Minibinder mutations against a COQ10 START domain protein

The target is the coenzyme Q-binding protein COQ10 START domain-containing protein from Anaerolineales.

Target sequence: MEFRGSVAVAADQTAVWHILTTPSLVSQCTPRLQGWAALETDAQFQLKFTWGRGSSTVIIPLVLIWQTVTPPTYLQWQGQAQMGSTAVPLQGDFHLSTSDTRQTNLTFSAQLNPPNKFIGHMIQNTAPRLIEHFFNCFKKTVEAV

Starting binder sequence: RRERRREFEEFLREFLRRFRGDSSASARMLREVYRFAIEMAEKNDSFVEDNEDDIKKMMRSLEEDLEKE

Co-folded model of the target and the binder:
């Protein structure tokens, strides 16, 4: 299953790239993120997301790896979320391009391979809102600098 | 469709009764799978037909995890 999005940010490409690639800044716009840590390298991260409500809330661990980093234009990542004993592989990228009006266009794509339709339904019911929240927050954050 | 949904919901309810009061991570995931499955069955007439086998398989896998805990 695949997700795509884009946002125009009224900032130069270097400013957008800096925040996008600074985990302590970009994580502030990541919804349901309980915690994160850098692992063995500055390009490998352990994330913990919450899912559910109240006393039924579960923690979903995700390992994320920055695969290809081409400053200030392109970031490719891959990762794996762990839902109980079930792994959900994911991968994606961010592209930055500059327009003539001092805007930076941030384009996002992600591909997930849920092992069954039910997990696919859970992701489809959650991911679009999380992505929208992220981009709205990210745009505001960069533009306020 | 109503009858199949009702039978599916009863299966889920009986399955979860065995783990009532369990606070482990696997038991919490089972309850969230149940809650989501019920919501989707209420919203989508074909959901049970399309997903019943996958849901049952996921719940059995989580049950196996609980037995190891």
């Amino acid at each position: 299953m695949e997700f795509r999005g884009s946002v125009a940010v009224a900032a130069d490409q270097t400013a957008v790239w800096h925040i996008l690639t600074t985990p302590s800044l970009v994580s502030q716009c990541t919804p349901r993120l309980q915690g994160w840590a850098a692992l063995e390298t500055d390009a490998q991260f352990q994330l913990k997301f919450t899912w559910g409500r109240g006393s039924s809330t579960v923690i979903i661990p995700l390992v994320l790896i920055w695969q290809t980093v081409t400053p200030p234009t392109y970031l490719q990542w891959q990762g794996q979320a762990q839902m109980g004993s079930t792994a959900v592989p994911l991968q994606g990228d961010f592209h930055l391009s500059t327009s003539d009006t001092r805007q930076t266009n941030l384009t996002f794509s992600a591909q997930l391979n849920p092992p069954n339709k039910f997990i696919g339904h859970m992701i489809q019911n959650t991911a679009p809102r999380l992505i929208e929240h992220f981009f709205n927050c990210f745009k505001k954050t960069v533009e306020a600098v | 469709r109503r009858e199949r949904r009702r039978e599916f919901e009863e299966f889920l309810r009986e399955f979860l009764r065995r783990f009532r009061g369990d606070s482990s991570a696997s038991a919490r995931m089972l309850r969230e799978v149940y809650r989501f499955a019920i919501e989707m069955a209420e919203k989508n007439d074909s959901f049970v037909e399309d997903n019943e086998d996958d849901i049952k398989k996921m719940m059995r896998s989580l049950e196996e995890d609980l037995e190891k805990e």

All structures and binding effects described here are computed predictions, and none has been measured.

The first mutant of the binder is R28→Y/N51→D/D65→K, spanning helices 2 and 3. The starting design, which serves as the baseline, has no reliable placement on the target, so the old residues have no assignable contacts. The prediction makes this mutant a likely setback. It is also unplaced, leaving no contacts to explain the result.

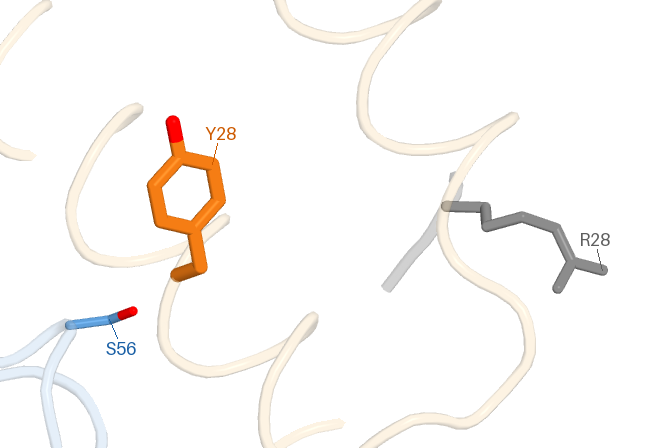
R28→Y near target S56, with the old binder overlaid on the new pose, the old side chain gray, the new one orange and the target blue. These views use one predicted model apiece and draw its polar contacts as dashes; the text counts only contacts that most of the models share.

F36→W/S61→E enlarges an aromatic residue on helix 2 and adds an acid to helix 3, neither with known partners. The modelled complex forms less readily. The pose stays uncertain, and the baseline is unchanged.

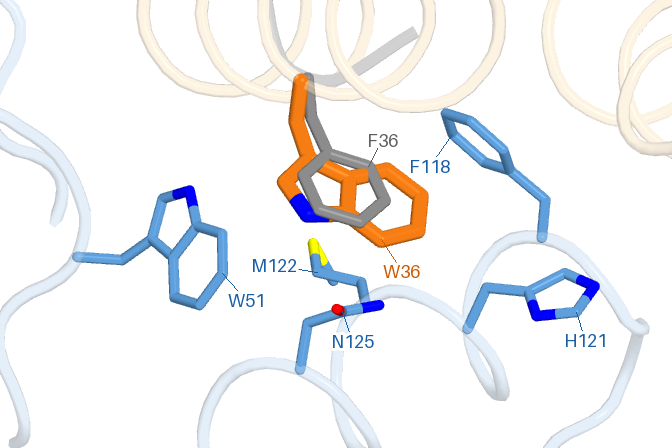
F36→W beside target W51, F118, H121, M122 and N125.

R28→K/M29→L/E32→D makes conservative swaps on helix 2, again without established contacts. According to the prediction, this mutant binds worse than the baseline. No trustworthy interface emerges to show why.

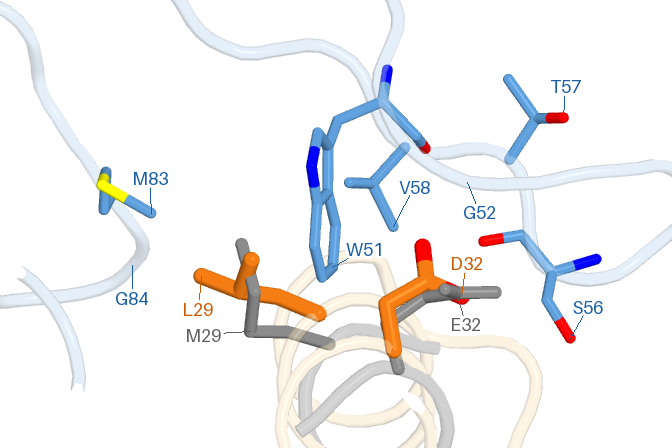
M29→L and E32→D near target W51, S56, V58 and M83.

V33→A/D54→R trims a side chain on helix 2 and reverses a charge on helix 3 of the still unplaced binder. Its computed effect on binding is unfavorable. The model again settles on no pose, so the starting design stays.

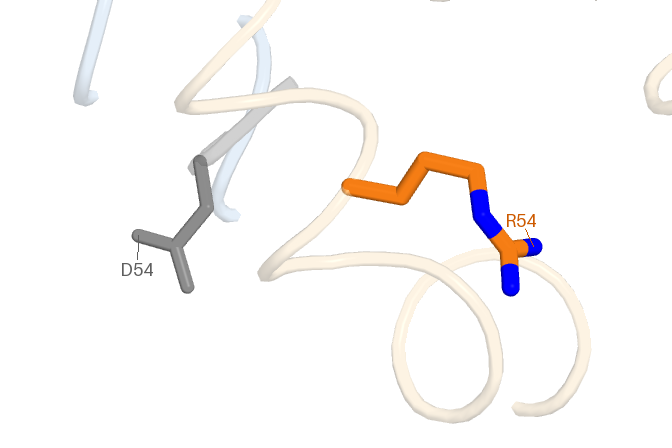
D54→R, with the old binder overlaid on the new pose and no target residue close enough to draw.

F36→Y/M40→Q adds polar groups on neighboring turns of helix 2, where the old residues have no defined partners. From what the model says, the pair likely enhances binding, and it becomes the baseline. The binder now has a credible pose. Y36 packs against target W51, F118, H121 and M122 and hydrogen-bonds to N125 and to both the side chain and backbone of H121. Q40 also rests on target H121. Tyrosine plausibly suits this site by pairing a ring for the hydrophobic patch with a hydroxyl for its polar edge, though Q40 may share the credit.

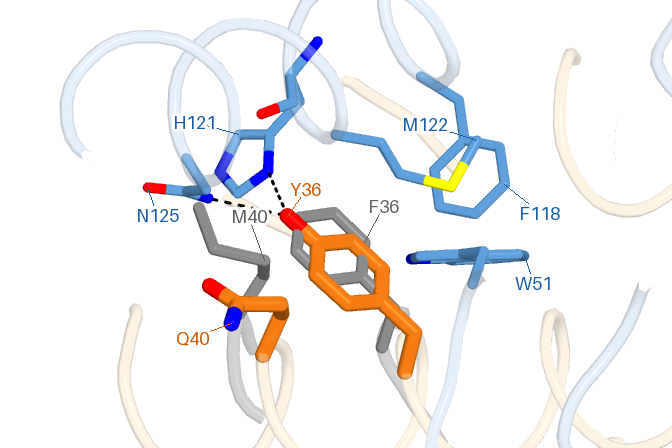
F36→Y and M40→Q against target W51, F118, H121, M122 and N125.

In the baseline, R28 grazes target residues S55 to V58, and Q40 lies against target H121. R28→E/Q40→Y is predicted to be a major setback. The pose becomes unreliable. A bulky ring may crowd target H121, but the charge reversal could also be responsible.

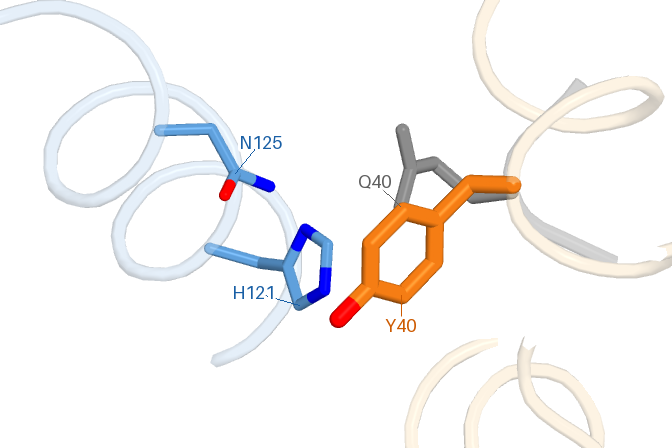
Q40→Y near target H121 and N125, overlaid on the baseline pose.

V33→S/S61→Y replaces a valine packed on target F118 and a serine hydrogen-bonded to target S85. The modelled complex forms far less readily, with no dependable pose. Serine may be too small and polar for the aromatic patch, or tyrosine may fit poorly against the loop.

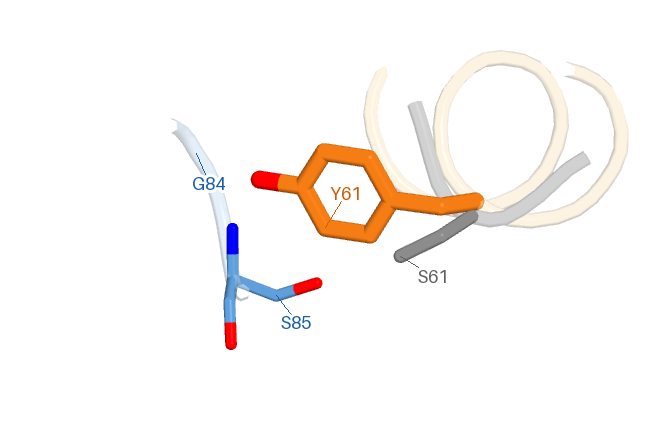
S61→Y near target G84 and S85, overlaid on the baseline pose.

Next is E32→L/D54→N/I55→N. E32 packs on target W51, G52 and V58 and hydrogen-bonds to S56. D54 touches target N116 and bonds to the K117 backbone, while I55 packs on target F118. This mutant is predicted to bind much worse than the baseline, and its placement is uncertain. Putting a polar amide against target F118 is one plausible cost among several.

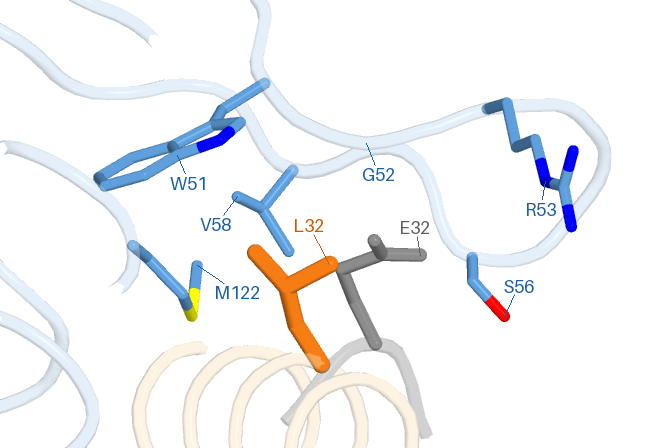
E32→L near target W51, G52, S56 and V58.

R28→Y/N51→S changes the arginine that brushes the target loop and an asparagine that packs on target F118 and bonds to its backbone. The computed effect on binding is strongly unfavorable, and no firm pose remains. Serine may be too short to cover target F118, although the tyrosine confounds that reading.

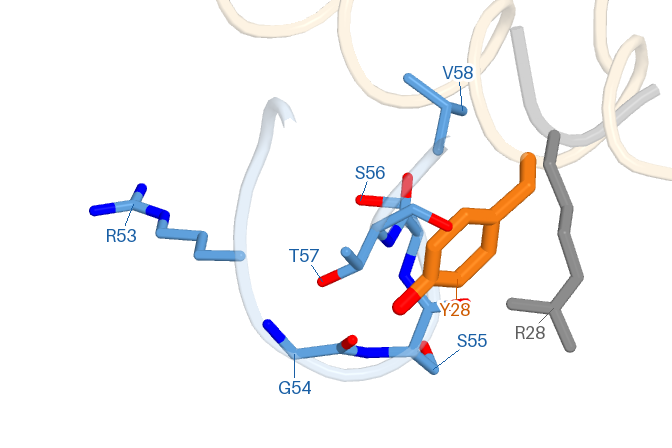
R28→Y beside target residues R53 to V58, overlaid on the baseline pose.

M29→L/N51→H revisits that asparagine along with a methionine packed on target W51, V58 and M83. The model suggests that it enhances binding, and both mutations are kept. L29 retains the methionine's partners. H51 gives up the backbone bond but packs on target K117, F118 and H121, while E32 loses its bond to target S56. The ring's broader coverage may outweigh those losses, and leucine may fill its site with less flexibility.

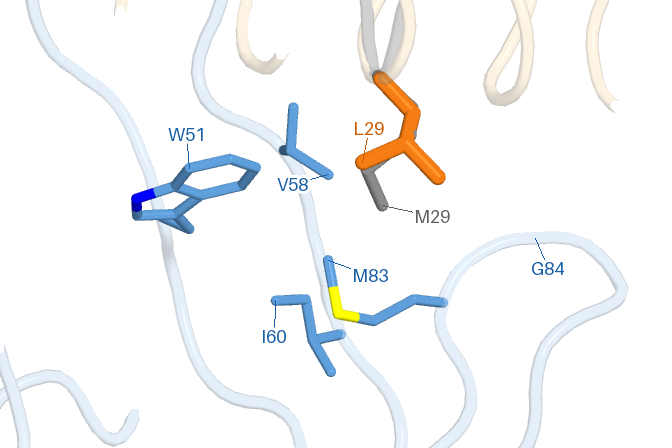
M29→L among target W51, V58, I60 and M83.

On helix 3, F47 packs against target F118 and H121, and L62 only skims target G84. F47→K/L62→F is likely a severe setback by the model's account. The binder has no reliable placement. Trading ring packing for a charged chain is a reasonable suspect, though the larger residue at 62 may contribute.

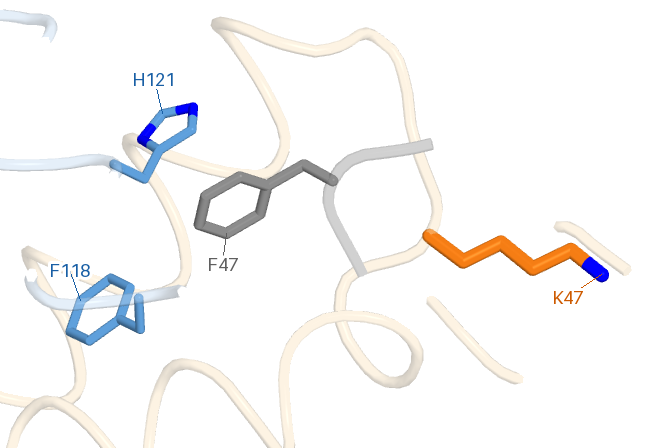
F47→K near target F118 and H121, overlaid on the baseline pose.

M58→E/S61→K places opposite charges a turn apart on helix 3. M58 packs on target M83 and F118, and S61 bonds to target S85. The modelled complex forms more readily, making this the baseline. E58 hydrogen-bonds to target T86 and N116 and packs on T86 and I119. K61 also bonds to target T86, and E32 regains its bond to target S56. Long polar side chains seem suited to this rim, where they can reach hydrogen-bond partners.

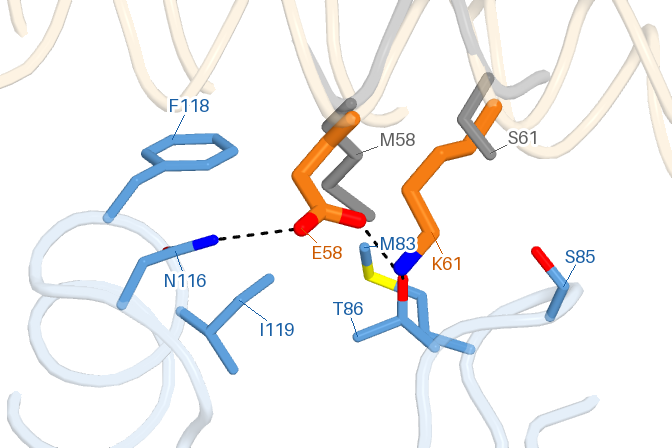
M58→E and S61→K near target S85, T86, N116 and I119.

L29→A/E39→I/F47→Y alters a leucine on target W51 and M83, a glutamate salt-bridged to target R53, and the ring on target F118 and H121. The prediction has it binding far worse than the baseline, without a clear pose. Alanine offers less packing surface and isoleucine cannot pair with arginine, so either could matter, as could the added hydroxyl.

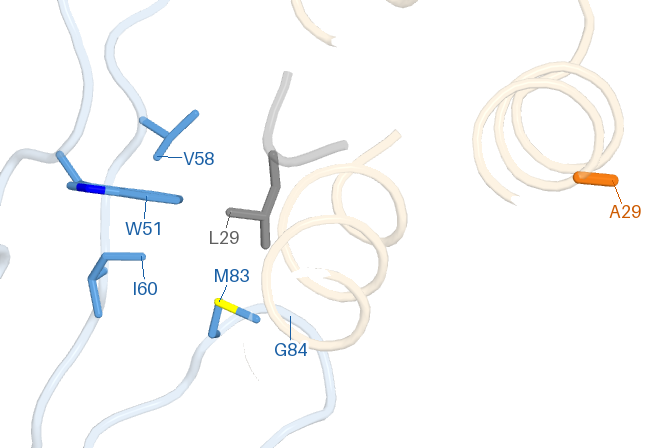
L29→A near target W51, V58 and M83, overlaid on the baseline pose.

E32→L/Y36→R replaces the glutamate lying across target W51, G52, S56 and V58, and the tyrosine that packs and hydrogen-bonds around target H121. Its predicted effect on binding is very unfavorable. The interface is no longer defined. Arginine probably substitutes poorly for a ring among hydrophobic residues, but leucine at 32 has appeared in an earlier losing mutant too.

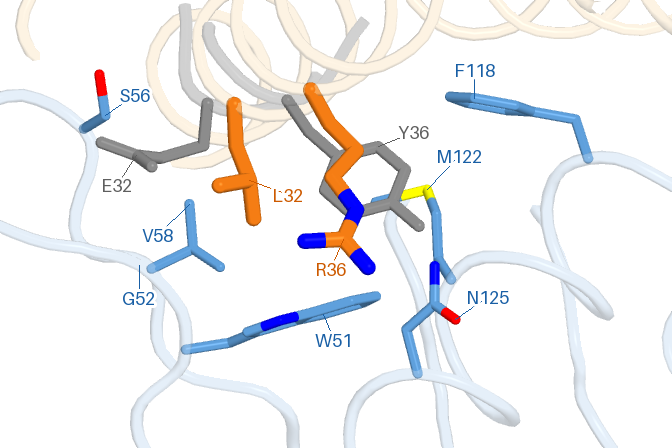
Y36→R and E32→L near target W51, S56, F118, M122 and N125.

Y36→H/E58→D shortens that tyrosine and the glutamate bonded to target T86 and N116. From what the model says, this likely diminishes binding sharply. The pose is uncertain again. Both replacements can still hydrogen-bond, which suggests that reach matters at one or both sites.

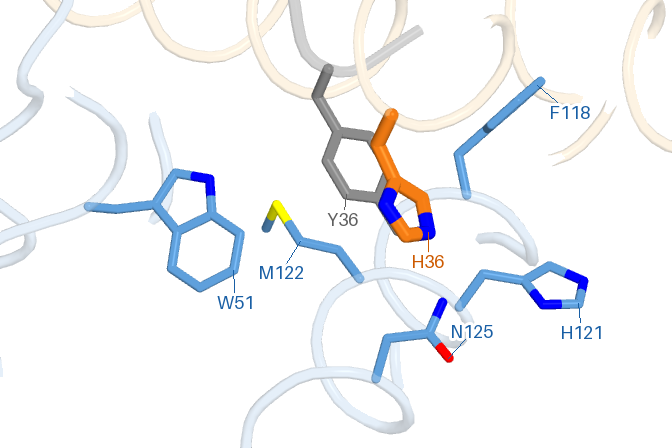
Y36→H beside target W51, F118, H121, M122 and N125.

R28→S/D54→W/D65→K changes residues that bond to the target backbone at T57, K117 and S85, respectively. The mutant is expected to be a large setback, and it has no convincing pose. Tryptophan may crowd the area around target N116 while removing a hydrogen-bond acceptor, but the mutations cannot be separated.

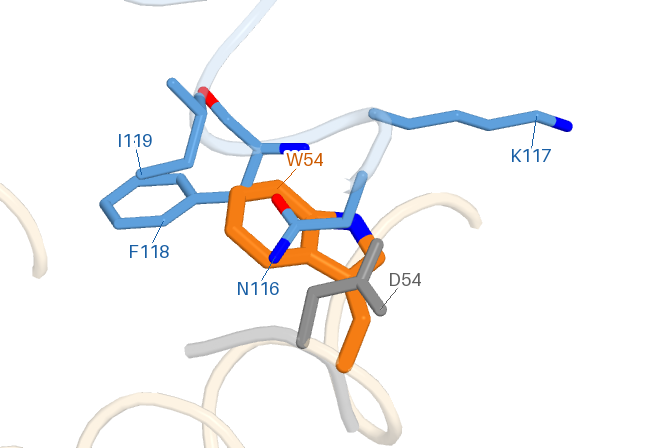
D54→W near target N116, K117, F118 and I119, overlaid on the baseline pose.

In E32→G/K57→A/D65→L, the old glutamate packs around target W51 and bonds to S56, the lysine has no steady partner, and the aspartate bonds to the target S85 backbone. The modelled complex forms more readily, and all three mutations carry forward. G32 only grazes target W51 and S56, A57 remains without steady contact, and L65 packs on target G84 and S85. Q40 gains a hydrogen bond to target N125, and D54 gains one to the target F118 backbone. Clearing room at 32 may let the helices seat better, or the leucine's packing may drive the gain. Either way, the glutamate's bond appears dispensable.

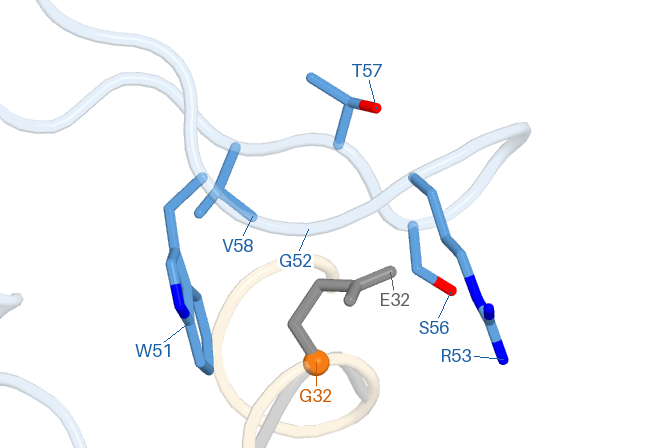
E32→G beside target W51, G52, S56 and V58.

F15→Q/R18→K lies on helix 1, where neither old residue steadily touches the target. According to the prediction, it binds much worse than the baseline. The new residues make no steady contact either, yet L29 and V33 both lose their packing on target W51. The effect is presumably indirect, perhaps because F15 supports the binder's own fold.

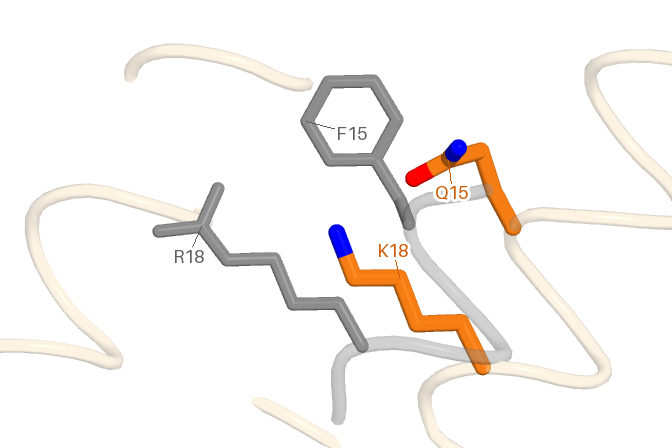
F15→Q and R18→K, with no target residue close enough to draw.

R35→A/E58→A/L65→Y replaces an arginine bonded to target S56, the glutamate bonded to target T86 and N116, and the leucine on target G84 and S85. The computed effect on binding is strongly unfavorable, with no reliable pose. The alanines cannot make those side-chain hydrogen bonds, and tyrosine may be too large for the loop.

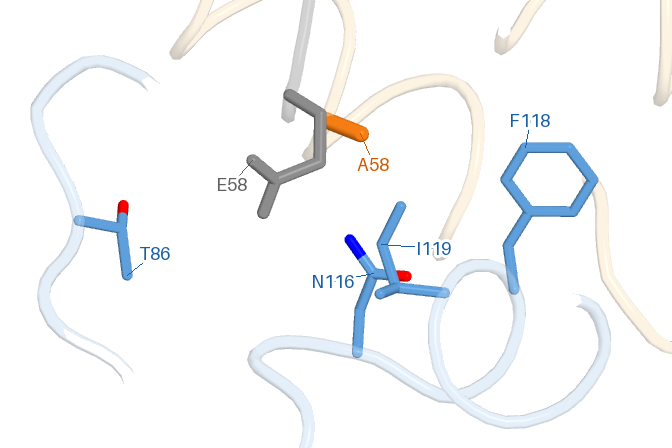
E58→A near target T86, N116, F118 and I119.

The best design overall therefore carries M29→L/E32→G/F36→Y/M40→Q/N51→H/K57→A/M58→E/S61→K/D65→L. It is predicted to bind far better than the starting design, through a confidently modelled interface on helices 2 and 3.

Final binder sequence: RRERRREFEEFLREFLRRFRGDSSASARLLRGVYRYAIEQAEKNDSFVEDHEDDIKAEMRKLEELLEKE

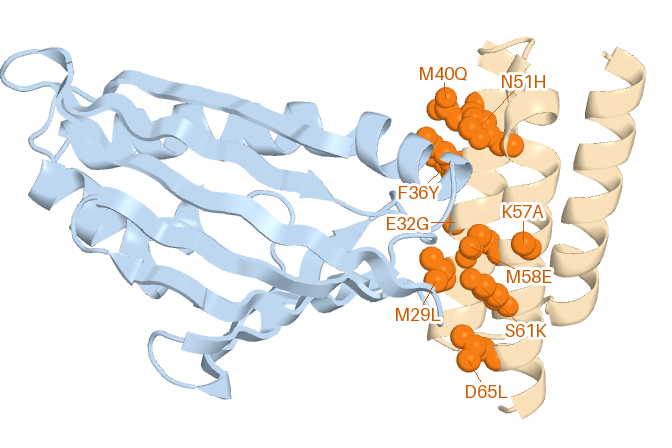
The final complex, with the target pale blue, the binder pale orange and side chains that differ from the start as orange spheres.

The predictions favor a binder that covers target W51, F118 and H121. Tyrosine at binder position 36 reaches all of them while hydrogen-bonding to target H121 and N125. Around it, the favored design uses aliphatic side chains at 29, 33 and 55, and rings at 47 and 51. At the edges, it matches E39 to target R53, R35 to target S56, Q40 to target N125, D54 to the target K117 and F118 backbone, and E58 to target T86 and N116. Glycine is accommodated at 32, and leucine at 65 covers the target's G84 and S85.

The predictions argue against shrinking the central hydrophobic residues or making them charged, shortening the side chains at 36 and 58, adding large rings at 40, 54 or 61, and assuming helix 1 is free to change. Because every mutant combines mutations, these preferences are inferences about individual positions.